Tuning a nanobody against a HicA family toxin

The surface this nanobody covers on its target, a type II toxin-antitoxin system HicA family toxin from Alphaproteobacteria, is drawn mainly from the two ends of the chain. A helix near the N-terminus, a helix near the C-terminus and the tail that follows it together present a mixture of hydrophobic and charged side chains.

Target sequence: MTQIEKLYARLVKNRAAMRFADFERILKSFGFTLDRINGSHHIYKHPTVPRRLSIQPRGGQAKPYQIDQFLDMVEEFGLEMKK

Starting nanobody, 126 residues: EVQLVESGGGVVQPGGSLRLSCAASGFTFSVYPMYWYRQAAGIERELIASIGILGATRYVDSVKGRFTISRDNSENTMYLQMNSLRAEDTGLYYCAKAKGLGKGSLFPKSTDNIVWGQGTLVTVSS

Modelled complex:
Amino acid sequence: MTQIEKLYARLVKNRAAMRFADFERILKSFGFTLDRINGSHHIYKHPTVPRRLSIQPRGGQAKPYQIDQFLDMVEEFGLEMKK
Amino acid sequence: EVQLVESGGGVVQPGGSLRLSCAASGFTFSVYPMYWYRQAAGIERELIASIGILGATRYVDSVKGRFTISRDNSENTMYLQMNSLRAEDTGLYYCAKAKGLGKGSLFPKSTDNIVWGQGTLVTVSS
Repeated sequence: MTQIEKLYARLVKNRAAMRFADFERILKSFGFTLDRINGSHHIYKHPTVPRRLSIQPRGGQAKPYQIDQFLDMVEEFGLEMKK
Repeated sequence: EVQLVESGGGVVQPGGSLRLSCAASGFTFSVYPMYWYRQAAGIERELIASIGILGATRYVDSVKGRFTISRDNSENTMYLQMNSLRAEDTGLYYCAKAKGLGKGSLFPKSTDNIVWGQGTLVTVSS
């Protein structure tokens, strides 16, 4: 598995120990792009998803419920990792 | 090497039950959505049930309420419990997985990114 594939597998298995920057790398690997930054919120868009994903760090880490929101989008819209 | 090995098919009377199993190996089972497809003679394979990485399930209307998909990530095994079987349920039943990570749709629209097992035959006849 590639480095990004290992990060994704870890995100699926254990949401509580993901660095925010690593979560952002995973989003980008699925085709999300940063739409805007509003305060601490990084707001991401994807061409096939009709809603935005708003994420923010908690002590440098991704929040588990925001990871769950991403995974719900992956399943609902059939998103796939680029490359 | 990815392997999907189905078992549990057989001959059963209408109204009967069968439990299919799919033993998976060669990949990290828990991070892929899993599917059951079936194929009747002369018909394309059809998706009948799916189960996501978060445990969400989906069924087509023709099996809803009669079939139950489940997975045991500790045993790398997916199941299909089939109750109240009808003659139209006869066919070859395939275990399937998405080809790559992040192919997470519970309702895949094509089979281009599906990895297939060999199938197990279910025959419902009197």

Residues are numbered sequentially along each chain, not by an antibody scheme. Every structure and every effect on binding described here comes from computation rather than experiment. Each round makes one or two edits to the reference, the best binder so far, and they are carried forward only if the variant ranks above it.

The first reference is the starting design. Its V31, in CDR1, rests against target A9, V12 and K13. In CDR2, I53 meets target V12 and E75, and L54 lies on target L71. In CDR3, L101 covers target M1, E5 and Y8, and S105 sits against target G78.

With G52Y and G102V in place, the target is predicted to be engaged worse than by the reference. Binder G52 only grazes target E75, and G102 lies at the edge of target Y8, F30, L79 and E80. The variant cannot be placed reliably on the target. Replacing a glycine adds bulk and restricts the backbone, and either edit could be responsible.

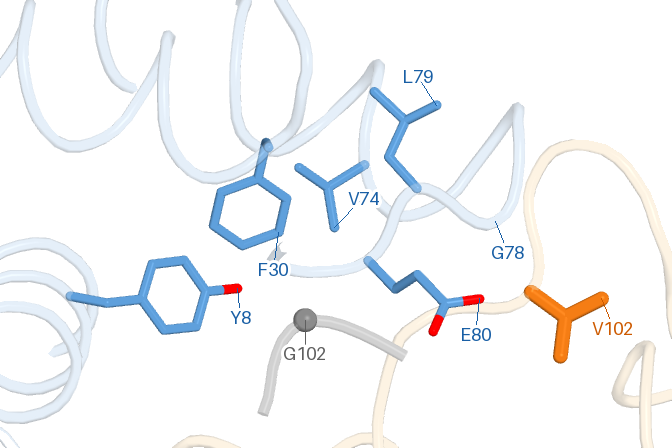
G102V, overlaid on the reference pose near target Y8, F30, L79 and E80, with the old side chain gray, the new one orange and target residues blue. These views use one predicted model apiece and draw its polar contacts as dashes; the discussion ignores those that don't recur across predictions.

Assuming the binder acquires I53H, the complex is expected to be less stable. Binder I53 packs against target V12 while its backbone hydrogen-bonds to target E75. No dependable pose emerges for the histidine variant, but a polar ring is plausibly a poorer partner for valine than a branched hydrocarbon is.

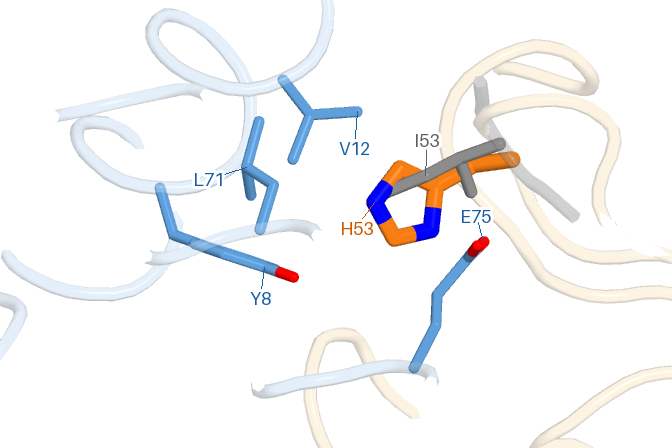
I53H beside target Y8, V12, L71 and E75.

Carrying G102I, the binder is essentially unchanged in predicted binding. Where glycine makes only glancing contact, isoleucine packs against target Y8 and M81 and forms a backbone-to-backbone hydrogen bond with the latter. Binder V31 also reaches target Y8, and the backbone of binder G104 bonds to that of target L79. A hydrophobic side chain evidently fits here, though the contacts do not explain why it brings no gain. The edit is left behind.

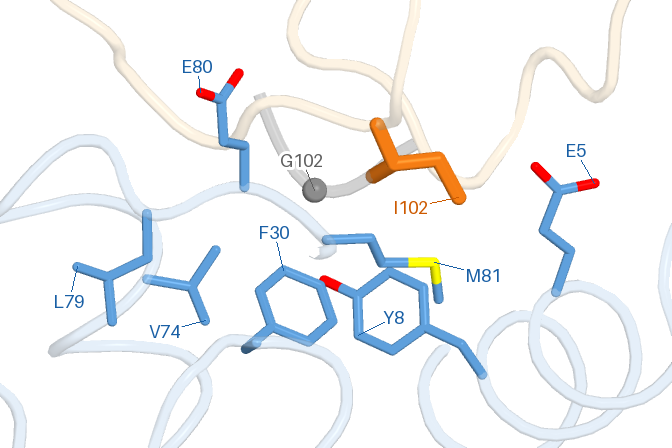
G102I among target Y8, F30, L79, E80 and M81.

This round examines K103N and S105G. Modelled binding is about the same with them. Binder position 103 skims target E80 as either lysine or asparagine, while glycine at 105 gives up the packing on target G78 and only brushes L79. Binder V31 also loses target A9, and L101 loses target E5, suggesting that these particular contacts count for little. Neither edit is kept.

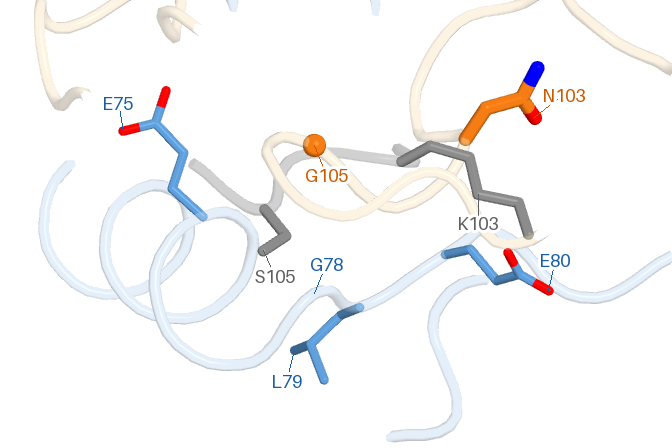
K103N and S105G near target E75, G78, L79 and E80.

For G102E, the computed binding verdict is unfavorable. The glycine sits near target Y8, F30, L79 and E80, and the glutamate variant has no trustworthy pose. Since isoleucine is tolerated here, charge is a likelier problem than size: a carboxylate would face a largely hydrophobic patch with another acid beside it.

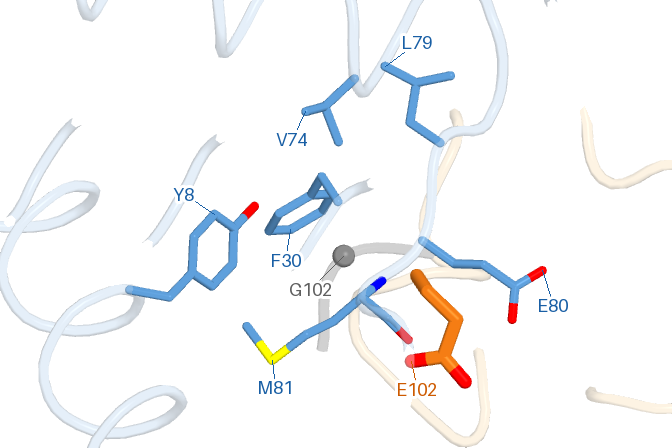
G102E, overlaid on the reference pose, with target Y8, F30, L79 and E80.

With L101A and G102R in place, predicted engagement of the target is poorer than the reference's. Alanine is probably too short to cover target M1, E5 and Y8 as leucine does, and arginine would bring a charge toward the target's Y8 and F30 rings. The variant's position is uncertain, and the two effects cannot be separated.

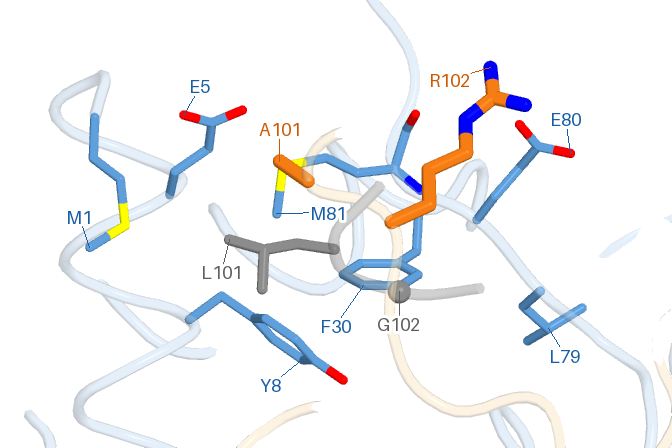
L101A and G102R, overlaid on the reference pose, with target M1, E5, Y8 and F30.

If the binder acquires G102V and G104L, the complex is expected to be about as stable as before. Valine stays at the margin of target E80 and M81, while leucine turns a faint contact with target V74 and L79 into packing on Y8 and V74. Binder L54 gains target D68 and L106 gains a backbone hydrogen bond with target E75, but V31 slips off target A9 and L101 off target E5. Gains and losses may cancel, and the reference stands.

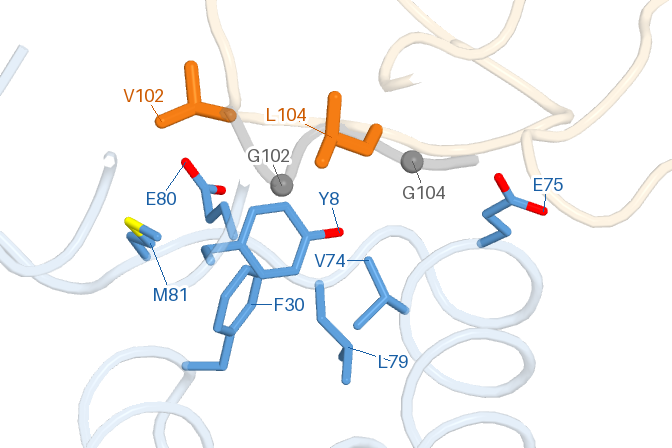
G102V and G104L with target Y8, V74, E75, E80 and M81.

Carrying L101Q and G102A, the binder is predicted to be impaired relative to the reference. Glutamine puts a polar amide where leucine lies on target M1, E5 and Y8, and alanine stiffens the adjacent backbone. No reliable pose shows the consequences, but this result and the earlier pair containing L101A are both consistent with the leucine mattering.

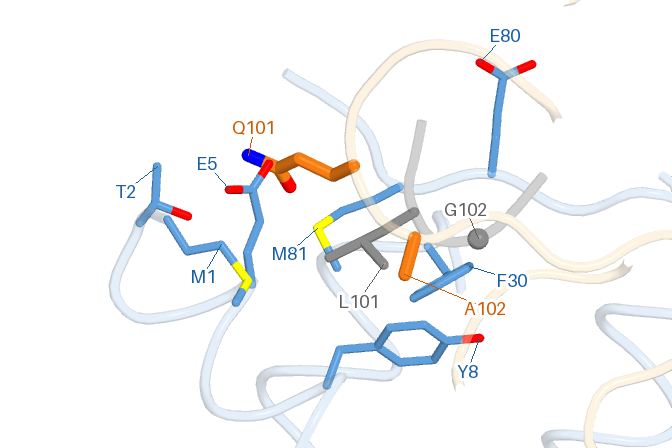
L101Q and G102A, overlaid on the reference pose, with target M1, E5, Y8 and M81.

Here I53N and G102H are examined. Computed binding is diminished by them, and the variant's contacts cannot be assigned with confidence. Asparagine, like histidine before it, removes the hydrophobic partner of target V12. That may be enough, although the new ring at binder position 102, near target Y8 and F30, could contribute.

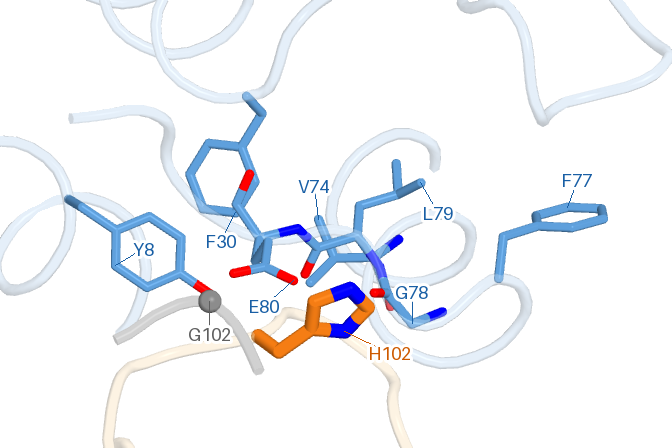
G102H, overlaid on the reference pose, with target Y8, F30, L79 and E80.

Looking at T28D and A56R, the predicted verdict on binding is favorable. In CDR1, threonine hardly reaches target K13, whereas aspartate packs against it and forms a salt bridge. In CDR2, alanine has no lasting contact, whereas arginine extends to target E75, and binder L54 now also meets target D72. Each edit places a charge near its opposite, a plausible source of the gain, though their shares are unknown. Both are carried into the new reference.

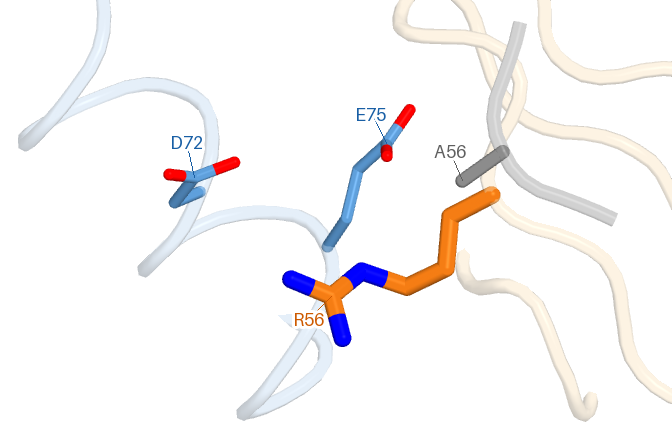
A56R beside target D72 and E75.

With L101W and G102K in place, the modelled binder engages the target less well than the new reference does. In that reference, L101 lies on target M1 and E5, and G102 shares a backbone hydrogen bond with target M81. Tryptophan keeps only M1, and lysine loses the bond. Binder K103 gains a salt bridge with target E80, but D28 no longer packs on target K13 and L54 lets go of target E75. The larger side chains may unsettle the fit well beyond CDR3.

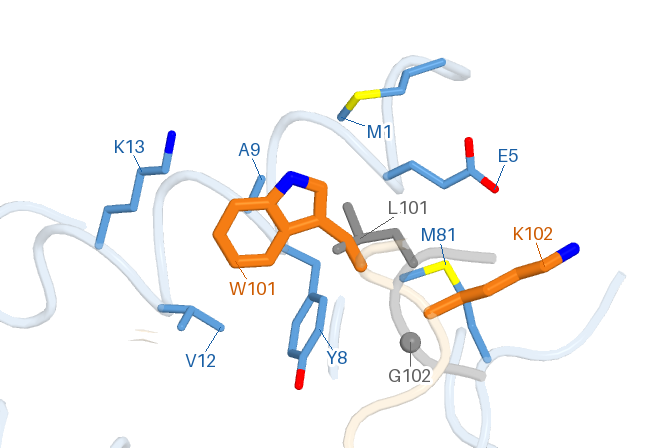
L101W and G102K with target M1, E5, Y8 and M81.

Should the binder acquire S30R, the predicted stability of the complex stays about level. Serine lightly touches target V12 and K13. Arginine packs against that lysine, but binder D28 loses its own packing there. One contact seems simply to replace another, and the edit is not retained.

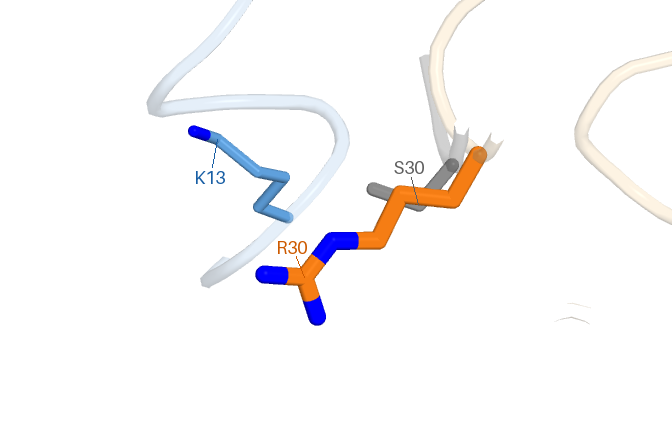
S30R beside target K13.

Carrying V31D and G52P, the binder is severely impaired in predicted binding, and no credible pose is found. Aspartate puts a charge where valine rests on target V12 and K13, and burying a charge is costly. Proline replaces the glycine near target E75 and could distort the CDR2 backbone. Either or both may account for the large drop.

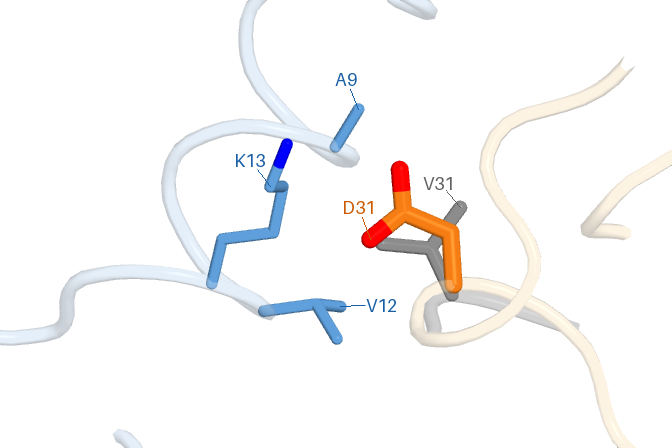
V31D, overlaid on the reference pose, with target A9, V12 and K13.

This round examines R56H. Computed binding is largely unaffected by it. Arginine's packing against target E75 gives way to a hydrogen bond from histidine to the same residue, so the position appears to accept different ways of meeting that acid. The reference keeps R56.

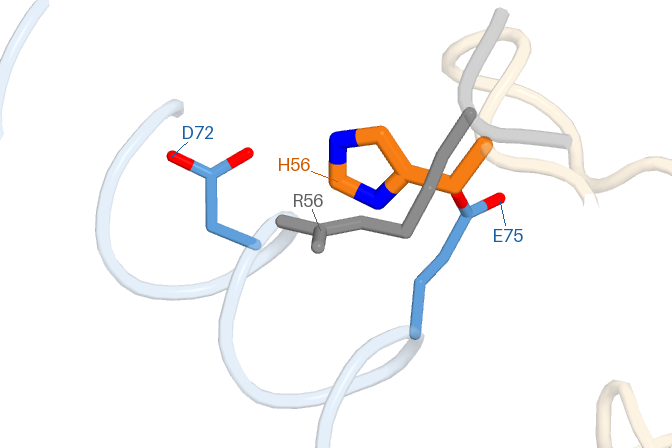
R56H beside target D72 and E75.

For G52I with R58N, the modelled verdict is unfavorable. Isoleucine presses on target E75, which glycine only grazes, and asparagine gives up arginine's slight contact with target E76. Binder R56 gains a salt bridge with target E75, but the I53 backbone loses its hydrogen bond to that residue and binder L54 leaves target D72. Crowding at binder position 52 would fit the tyrosine and proline results too, though none of these edits is tested alone.

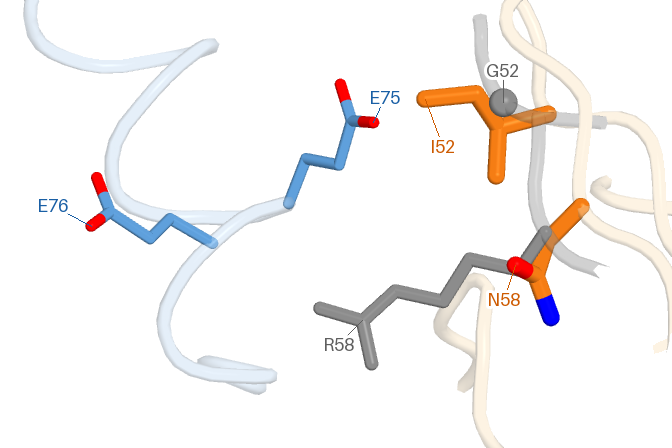
G52I and R58N with target E75 and E76.

With V31T and L54E in place, the target is predicted to be engaged far worse than by the reference. Binder L54 lies across target L71, D72 and E75, so glutamate would trade hydrophobic packing for a negative charge among acids. Threonine adds a hydroxyl where valine meets target V12 and K13. Without a dependable pose, both explanations remain inferences.

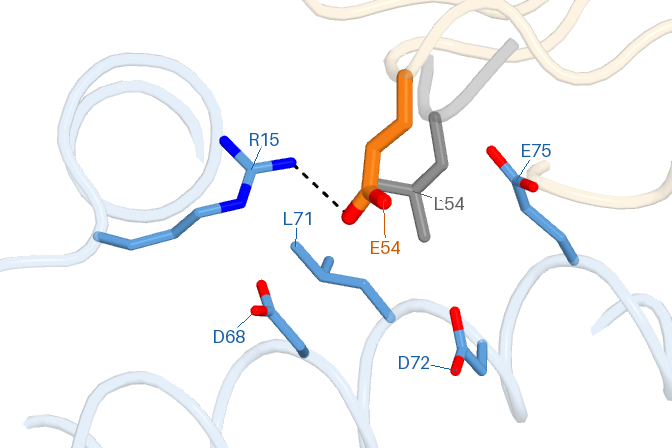
L54E among target R15, D68, L71, D72 and E75.

Assuming the binder acquires D28I and L54K, the complex is expected to lose stability. Lysine forms salt bridges with target D68 and D72 and keeps both the L71 contact and the backbone hydrogen bond to E75, but lacks leucine's packing on D72 and E75. Isoleucine forfeits the salt bridge with target K13 and scarcely reaches the surface. The new charge pairs apparently do not repay what the two edits remove.

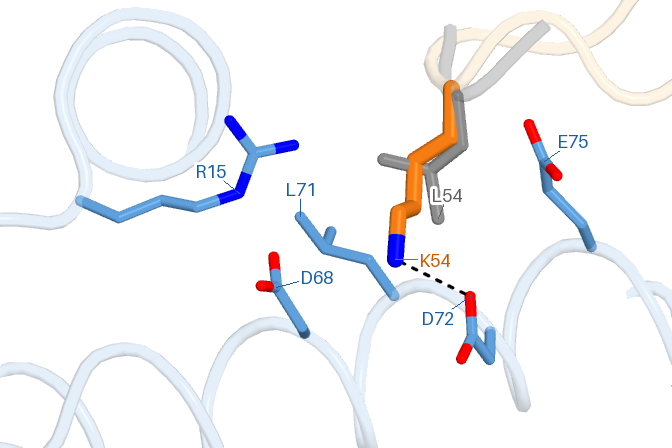
L54K among target R15, D68, L71, D72 and E75.

Carrying S105N, the binder is improved in predicted binding relative to the reference. Asparagine offers a larger polar group than serine, yet both CDR3 residues simply sit against target G78, so the contacts do not explain the gain. This variant becomes the reference, adding S105N to T28D and A56R.

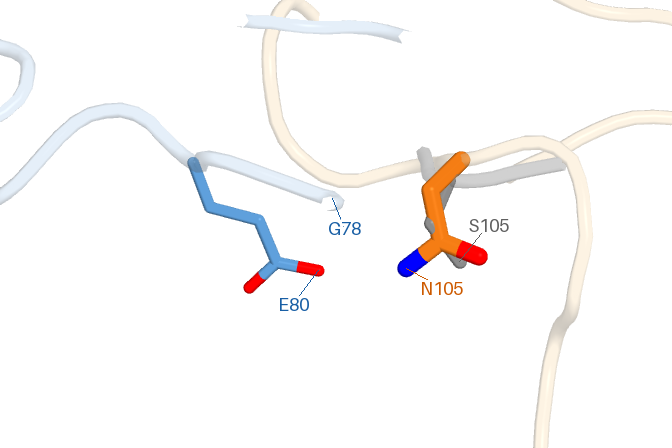
S105N near target G78 and E80.

Here G100D and K103F are examined. Predicted binding is greatly enhanced by them. Binder G100 has no steady partner, while aspartate forms a salt bridge with target K83. Phenylalanine exchanges lysine's hydrogen bond to the target M81 backbone for packing against E80. Binder G104 gains a backbone hydrogen bond with target L79, and N105 leaves target G78. CDR3 seems to settle better along the target's tail, though neither edit can be credited alone. Both are kept.

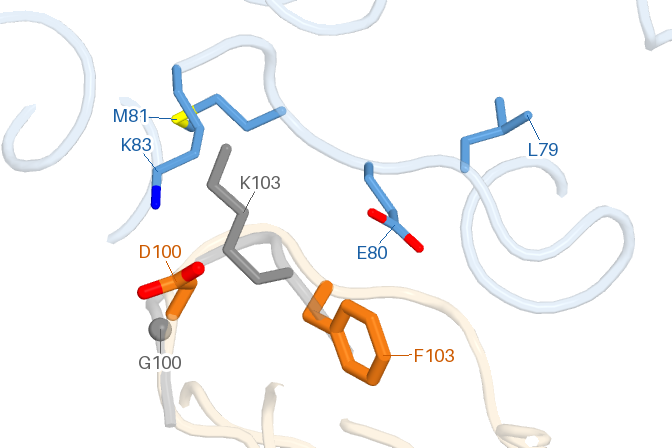
G100D and K103F with target L79, E80, M81 and K83.

The best design of the series combines T28D, A56R, G100D, K103F and S105N. It ranks far above the start in predicted binding, and its interface is modelled with confidence.

Final nanobody: EVQLVESGGGVVQPGGSLRLSCAASGFDFSVYPMYWYRQAAGIERELIASIGILGRTRYVDSVKGRFTISRDNSENTMYLQMNSLRAEDTGLYYCAKAKDLGFGNLFPKSTDNIVWGQGTLVTVSS

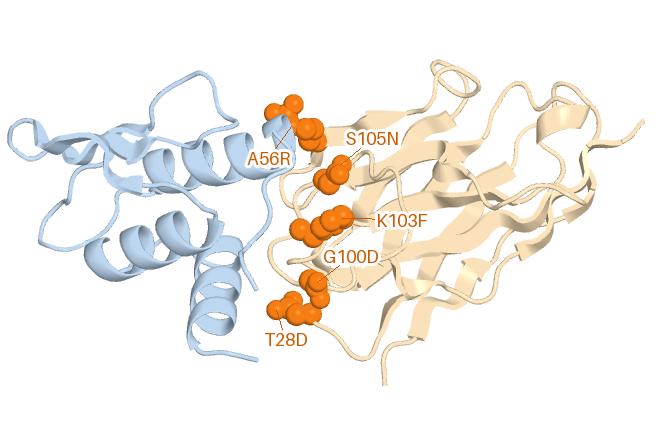
The whole final complex, with the target pale blue, the binder pale orange and the side chains that differ from the start as orange spheres.

Against this target, the predictions favor a hydrophobic center flanked by matching charges. The center uses aliphatic binder side chains: V31 and I53 on target V12, L54 on target L71, and L101 on target M1, E5 and Y8. Around it, they favor acids at binder positions 28 and 100, facing target K13 and K83. Binder position 56 faces the acidic target D72, E75 and E76, where arginine forms a salt bridge with D72 in the final model and histidine does about as well when tried.

Along the target's tail, the favored CDR3 makes backbone hydrogen bonds, from G102 to target M81 and from G104 to target L79, with phenylalanine at 103 lying on target E80. Asparagine is preferred to serine at binder position 105 for no evident reason. The aliphatic replacements for those two glycines are at best neutral.

The predictions argue against histidine at binder position 53 and glutamate at 102. Less firmly, because the evidence comes from paired edits, they also argue against making the hydrophobic center polar or charged, shrinking or enlarging binder L101, placing a basic residue at 102, or replacing binder G52.